# Reading an Acidic Surface: A Nanobody on Acyl Carrier Protein

The target is bacterial acyl carrier protein.

Target sequence: MVLEKLKKIISEQFDIDEENITMDSSFQDDLNADSLDLVELIMAIEDEFDLEVDDDEVDKIKTVGDAVEYIQKTTDLE

Starting nanobody: DVQLVESGGGLVQPGGSLRLSCAASESLDPKRGMAWYRQGPGEQRELVAVIFSSGTTVYADSVKGRFTISRDNAKNMVYLLMSNLRPEDTAVYYCNRRRGGPWGQGTQVTVSS

Structure prediction before any mutation:
């Protein structure tokens, strides 16, 4: 499912246990992502789900839940 | 199909400055960000700076305050102004879309005393 795949990507990139990642996790506040980390995460998402995220959509992704919802809406995955 | 040609590299002393240019063969997608990457000797290519379509810029910690990325969509150009250069900035520099794609030849920057 989308969340499970996203947790694996985030865990590998940020070296954080998947169990500590939730829909409410904030990339900046909870996962300590800087702006470049977020860009790299978006690039990994684009590769995994074969997407092209517009720049103005990148700014709207603040939490793990935001990313999950974007992917689900765009790809119709669960 | 878009070809990207990097230029402006060279040999500089530590503390020096260079301005890299990236010429695109076609109009750059105004909805997509552009980026500079670099690859040092024996290293993997790394993201250095990103400029979003909004004009917002993002930098790797190692270059913050020293490098400035910019773009000129009318001229299909992307630039990287590098100042206060250090030996560890030695690398081949590449421009590309934020998501990546076909790579050009890059432009060599060598910082050595």
């Amino acid at each position: 499912m989308v969340l499970e795949k996203l947790k694996k990507i985030i865990s590998e990139q940020f070296d954080i246990d998947e169990e500590n990642i939730t829909m409410d996790s904030s990339f900046q506040d909870d996962l300590n992502a800087d702006s470049l980390d977020l860009v790299e995460l978006i690039m990994a998402i684009e590769d995994e789900f074969d997407l092209e995220v517009d720049d103005d959509e990148v700014d709207k992704i603040k939490t793990v839940g935001d990313a999950v919802e974007y992917i689900q809406k765009t790809t119709d995955l669960e | 199909d878009v070809q990207l040609v990097e230029s402006g590299g060279g040999l500089v002393q530590p503390g020096g400055s260079l301005r890299l240019s990236c010429a695109a063969s076609e109009s750059l997608d105004p909805k997509r960000g552009m980026a500079w990457y670099r690859q040092g000797p024996g290293e993997q290519r790394e993201l250095v700076a990103v400029i979003f379509s909004s004009g917002t810029t993002v930098y790797a910690d190692s270059v913050k305050g020293r490098f400035t990325i910019s773009r000129d969509n009318a001229k299909n150009m992307v630039y990287l102004l590098m100042s206060n250069l250090r030996p560890e900035d030695t690398a081949v520099y590449y421009c590309n879309r934020r998501r990546g794609g076909p790579w050009g030849q890059g432009t060599q920057v060598t910082v050595s005393s």

Every structure and every binding effect described here was computed from models, not measured at the bench. Residues are numbered sequentially along each chain.

## CDR2 facing V39, D55 and V58

The first mutation was F52N, in CDR2 of the binder. It was predicted to leave binding about unchanged, so the starting design remained the running best. F52 had packed on the target's V39, D55 and V58, whereas N52 only grazed D55. The binder's K31 gained packing on the target's D54, which may have made up for part of the loss. The contacts alone would have suggested a weaker design.

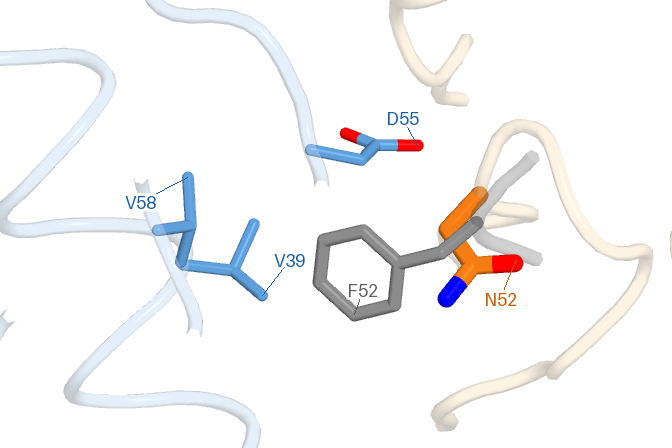
Close-up of F52N, with the old side chain gray, the new one orange and target residues V39, D55 and V58 blue. Dashes in these pictures mark polar contacts in a single prediction; the text follows the consensus of the predictions, so the two can differ.

The next mutant carried T57Q, also in CDR2. Predicted binding was again essentially the same, and the mutation was not kept. Neither T57 nor Q57 held a steady contact with the target. Exchanging one uncharged polar side chain for a longer one probably mattered little at a position that does not touch the partner.

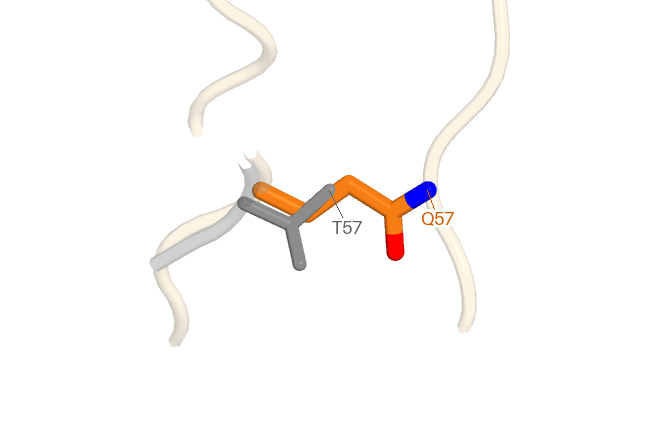
Close-up of T57Q, where no target residue lies near enough to be drawn.

## CDR1 beside E52 and D54

R32K changed a CDR1 residue of the binder that sits among target acids. It was predicted to make no real difference, and R32 stayed in the running best. R32 had packed on the target's E52 and formed salt bridges with E52 and D54. K32 kept both salt bridges but lost the packing, and the neighboring K31 lost its backbone-to-backbone hydrogen bond with D55. Retaining the positive charge probably preserved most of what this position offered.

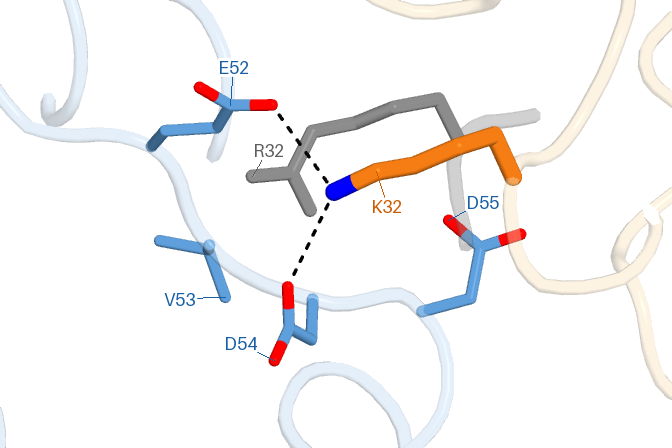
Close-up of R32K beside target residues E52, V53, D54 and D55.

The next mutant combined four mutations, R32H/G33F/F52Y/V58Y, two in CDR1 and two in CDR2. It was predicted to improve binding and became the new running best, carrying all four forward. The binder shifted on the target. H32 gave up the salt bridges of R32 and instead packed on and hydrogen-bonded to E46. F33 kept the backbone hydrogen bond that G33 had made to D55 and added packing on V39, I42 and M43. Y52 still packed on V39 and D55, though no longer on V58, while Y58 stayed on S35 and L36, as V58 of the binder had. The binder's Y37 also gained packing on M43. Added aromatic surface against the target's nonpolar residues is a plausible reason for the gain, but the four mutations were not separated, so none can be credited alone.

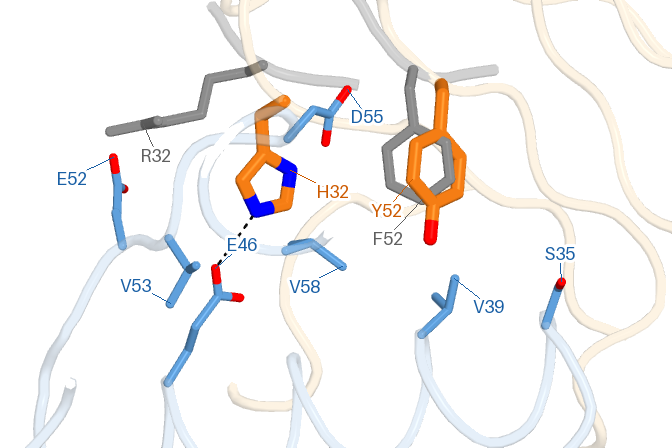
Close-up of F52Y and R32H with target residues S35, V39, E46, E52, V53, D55 and V58.

## CDR2 between D55 and L36

S53V replaced a small polar CDR2 residue of the binder with a nonpolar one. It was predicted to impair binding, and S53 was retained. In the running best, S53 had hydrogen-bonded to the target's D55 through both its backbone and its side chain; V53 held no steady contact. The backbone hydrogen bonds from K31 and F33 to D55 disappeared too, along with F33's packing on V39. Y58 picked up V39, evidently not enough to compensate. Valine's side chain cannot hydrogen-bond to an acid, which probably contributed to the loss.

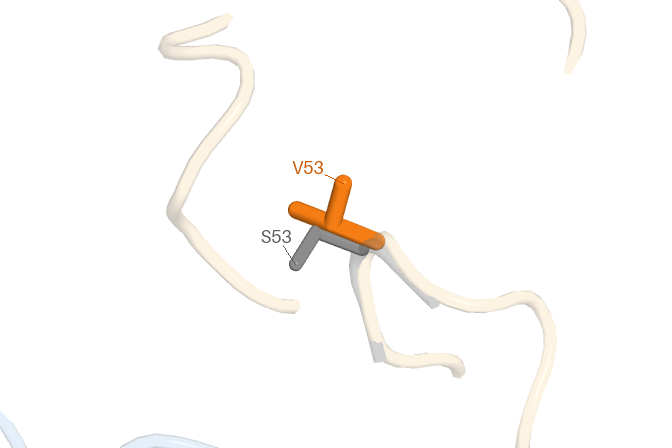
Close-up of S53V, with the old binder laid onto the new pose and no target residue near enough to be drawn.

Y58R, farther along CDR2, put a positive charge where an aromatic ring had been. Predicted binding was about level with the running best, which kept Y58. The tyrosine had packed on the target's S35 and L36; the arginine held only S35. Elsewhere, the binder's R98 lost its salt bridge with E52, while Y52 gained packing on V58. That gain may have offset some of the losses.

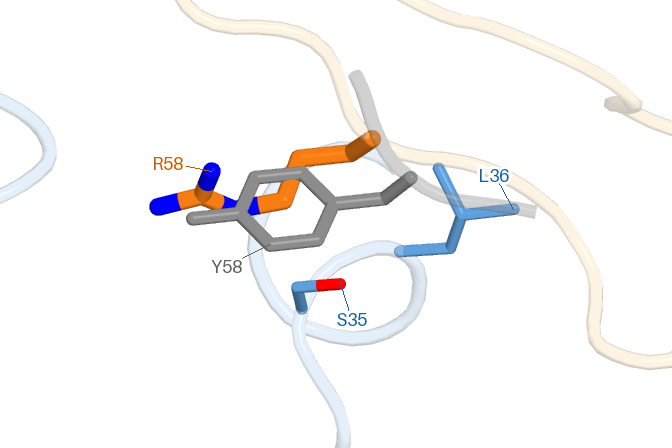
Close-up of Y58R beside target residues S35 and L36.

## CDR1 and CDR3 along the acidic face

Four mutations came together in K31E/F33P/R98E/R99V, spanning the binder's CDR1 and CDR3. The mutant was predicted to impair binding severely, and none of them was kept. Before the change, K31 had packed on D54 and shared a backbone-to-backbone hydrogen bond with D55, and F33 had covered V39, I42 and M43. R98 had bridged to D50 and E52 and bonded to the backbone of E46, while R99 had packed on M43 and A44. The model of the mutant did not settle on a reliable placement, so its new contacts cannot be read. Two new negative charges facing an acidic target are a likely part of the problem, though the individual effects remain unresolved.

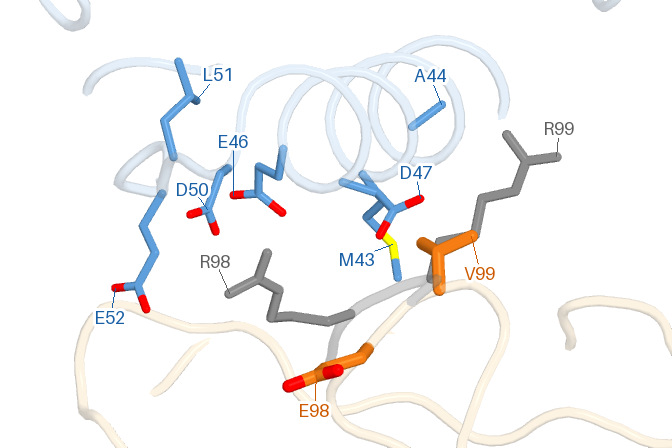
Close-up of R98E and R99V with target residues M43, A44, E46, D47, D50, L51 and E52.

## The loops around the contact surface

S54D introduced an acid into the binder's CDR2. It was predicted to improve binding, and D54 of the binder joined the running best. Neither the old nor the new side chain had a steady contact with the target, and R98 even lost its salt bridge with E52. The contacts do not explain this gain, which is surprising for a negative charge added opposite so acidic a partner.

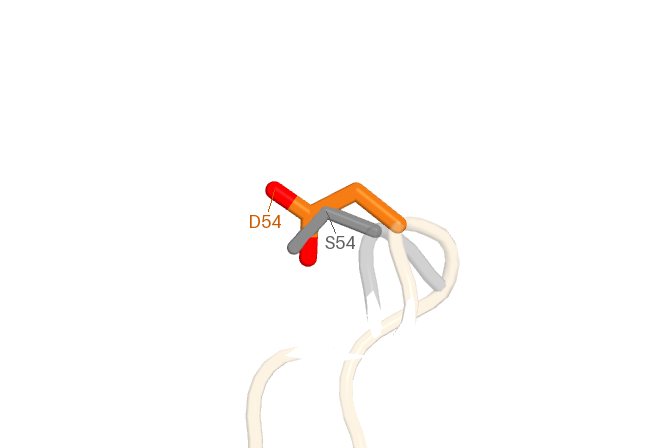
Close-up of S54D, where no target residue lies near enough to be drawn.

In CDR3, G100V added a nonpolar side chain to a residue that had none. The mutant was predicted to impair binding, and G100 stayed. G100 had only brushed the target's D47, while V100 packed on it. Meanwhile, the adjacent R98 exchanged its salt bridge with D50 for one with D47 and lost its hydrogen bond to the backbone of E46. The added bulk may have disturbed R98, costing more than the new packing returned.

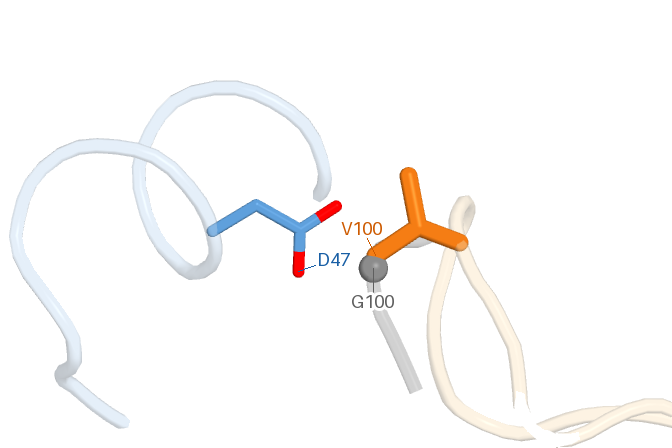
Close-up of G100V beside target residue D47.

P30S altered a CDR1 residue with no steady target contact, and the serine made none either. The mutant was predicted to improve binding, so S30 was carried forward. Around it, Y52 regained packing on the target's V58, and the binder's D29 no longer sat close to the target's D54. Less repulsion between those two acids may have helped.

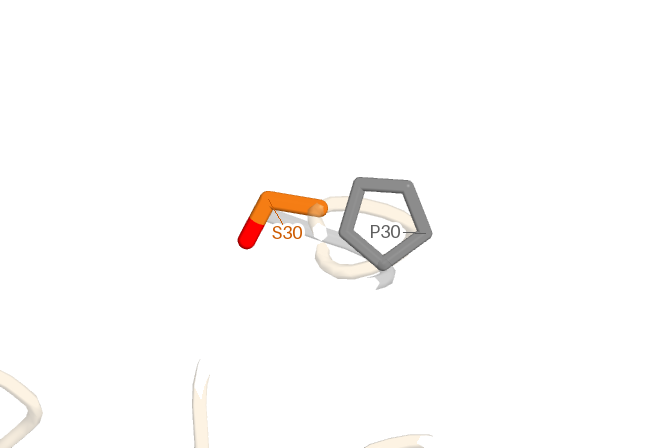
Close-up of P30S, where no target residue lies near enough to be drawn.

## Three loops around M43 and D55

The next mutant joined F33P/Y52M/Y59F/R98N, drawing on all three loops. It was predicted to impair binding severely and was set aside. P33 merely grazed D55, losing F33's packing on V39, I42 and M43 as well as its backbone hydrogen bond. M52 kept D55 but lost V39 and V58. F59 brushed L36 just as Y59 had. N98 packed on M43 but lost the salt bridge with D50 and the hydrogen bonds to the backbone of E46 and L51. The loss of both aromatic surface and positive charge fits the result, without showing which mutation mattered most.

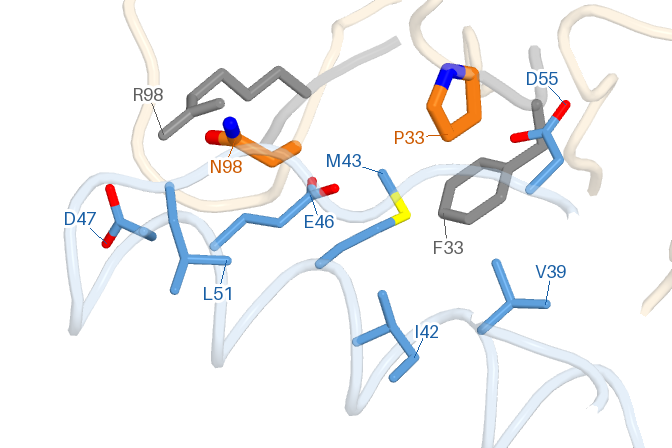
Close-up of R98N and F33P with target residues V39, I42, M43, E46, D47, L51 and D55.

Y52E tested position 52 of the binder alone. It was predicted to impair binding severely, and Y52 remained. The tyrosine had packed on V39, D55 and V58; the glutamate kept only D55 and sat close to two like charges, D55 and D59. Repulsion between these acids, together with the lost nonpolar packing, probably explains the drop.

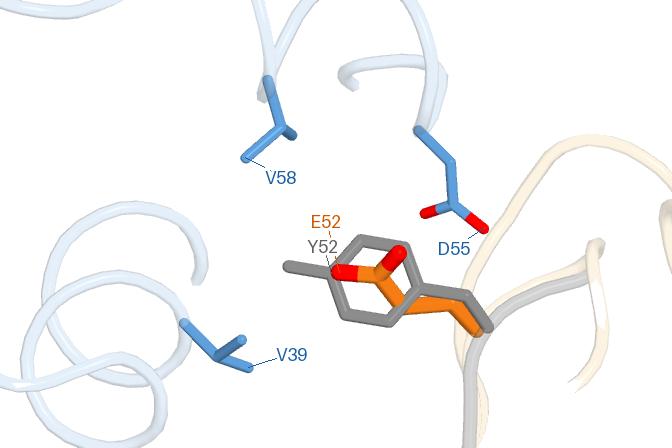
Close-up of Y52E with target residues V39, D55 and V58.

H32R/F33S/Y52M/Y58I again changed CDR1 and CDR2 together. This mutant was also predicted to impair binding severely, leaving the running best as it was. R32 recovered salt bridges with E52 and D54 but gave up H32's contacts with E46. S33 hydrogen-bonded to D55 yet lost the nonpolar contacts of F33. M52 held only D55, while I58 still packed on S35 and L36. The binder shifted on the target, and the restored salt bridges evidently did not make up for the aromatic packing lost elsewhere.

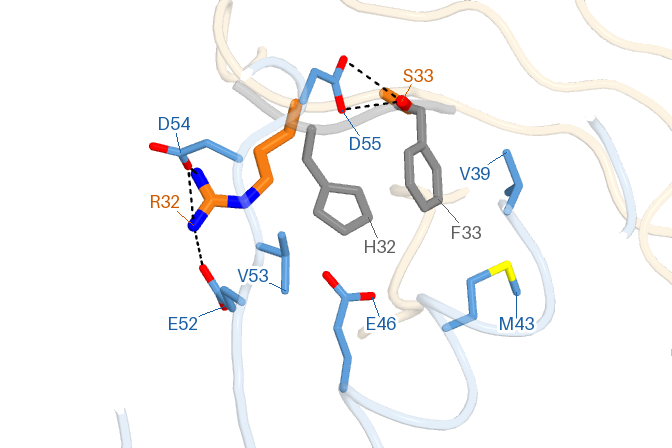
Close-up of H32R and F33S with target residues V39, M43, E46, E52, V53, D54 and D55.

H32R/Y58L/R99W/G100H placed two mutations in CDR3 alongside one in each of the other loops. Binding was predicted to be severely impaired, and all four were dropped. R32 once more bridged to E52 and D54. L58 kept S35 but lost L36, and H100 only grazed D50 and E52. W99 had no steady contact, whereas R99 had packed on M43 and A44 and hydrogen-bonded to the backbone of E40. Losing the R99 contacts may have weighed heavily, but the combination leaves that unproven.

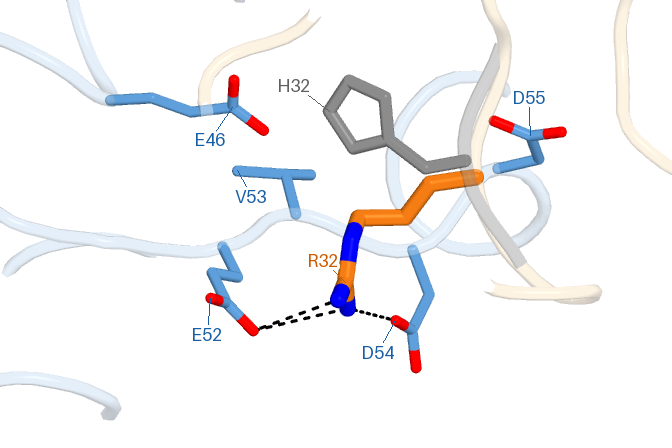
Close-up of H32R with target residues E46, E52, V53, D54 and D55.

## CDR3 and the edge of CDR2

R98S isolated one CDR3 position of the binder. It was predicted to impair binding, and R98 was retained. The arginine had packed on E46, bridged to D50 and hydrogen-bonded to the backbone of E46 and L51; S98 only brushed M43. A short, uncharged side chain could not replace the arginine's reach and charge, which likely accounts for the loss.

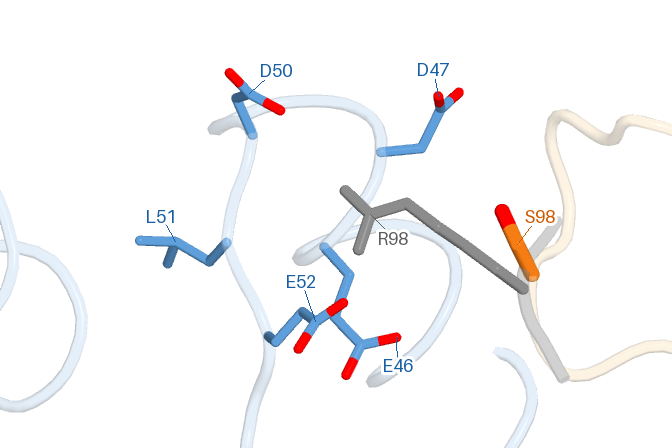
Close-up of R98S with target residues E46, D47, D50, L51 and E52.

Y59F removed a hydroxyl group at the edge of CDR2. Predicted binding was about the same, and Y59 stayed. Both side chains made only a glancing contact with the target's L36, so the hydroxyl appears to contribute little here.

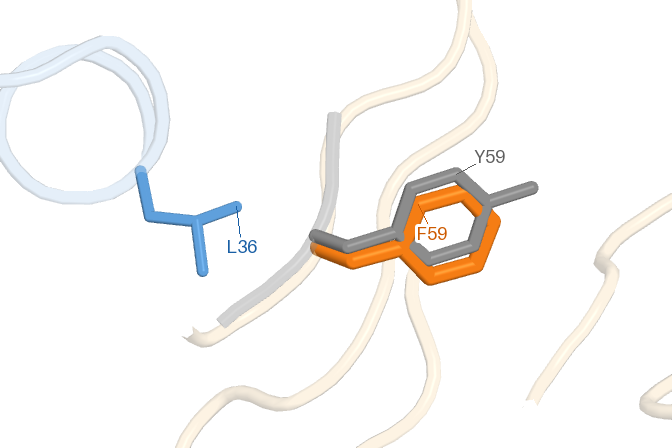
Close-up of Y59F beside target residue L36.

The overall best was therefore the mutant that added P30S. It carries P30S/R32H/G33F/F52Y/S54D/V58Y and was predicted to bind far better than the starting design, with moderate confidence in its modeled interface.

Final nanobody: DVQLVESGGGLVQPGGSLRLSCAASESLDSKHFMAWYRQGPGEQRELVAVIYSDGTTYYADSVKGRFTISRDNAKNMVYLLMSNLRPEDTAVYYCNRRRGGPWGQGTQVTVSS

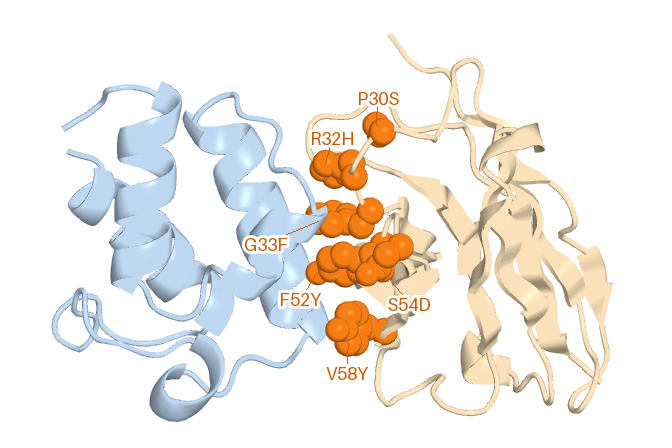
The whole final complex, with the target pale blue, the binder pale orange and the side chains that differ from the start shown as orange spheres.

## What this target wants from a binder

The predictions favor a binder that pairs aromatic surface with well-placed positive charge. F33 and Y52 cover the target's V39, with F33 reaching I42 and M43 and Y52 reaching V58. Y58 covers S35 and L36, although arginine was tolerated there. At position 52, asparagine was also tolerated in the starting design, but glutamate alone was strongly unfavorable in the later one.

R98 is the best-supported charged position: serine alone weakened predicted binding, and glutamate and asparagine appeared only in failing combinations. Keeping R99 also seems prudent, though its replacements were never tested alone. S53 should stay small and able to hydrogen-bond to D55, and G100 is better left without valine's bulk. H32 belongs to the best design, but its own contribution was never isolated.

Above all, the predictions warn against placing acids directly against this acidic surface. S54D shows that an acid away from direct contact can still be favorable, for reasons the contacts leave open.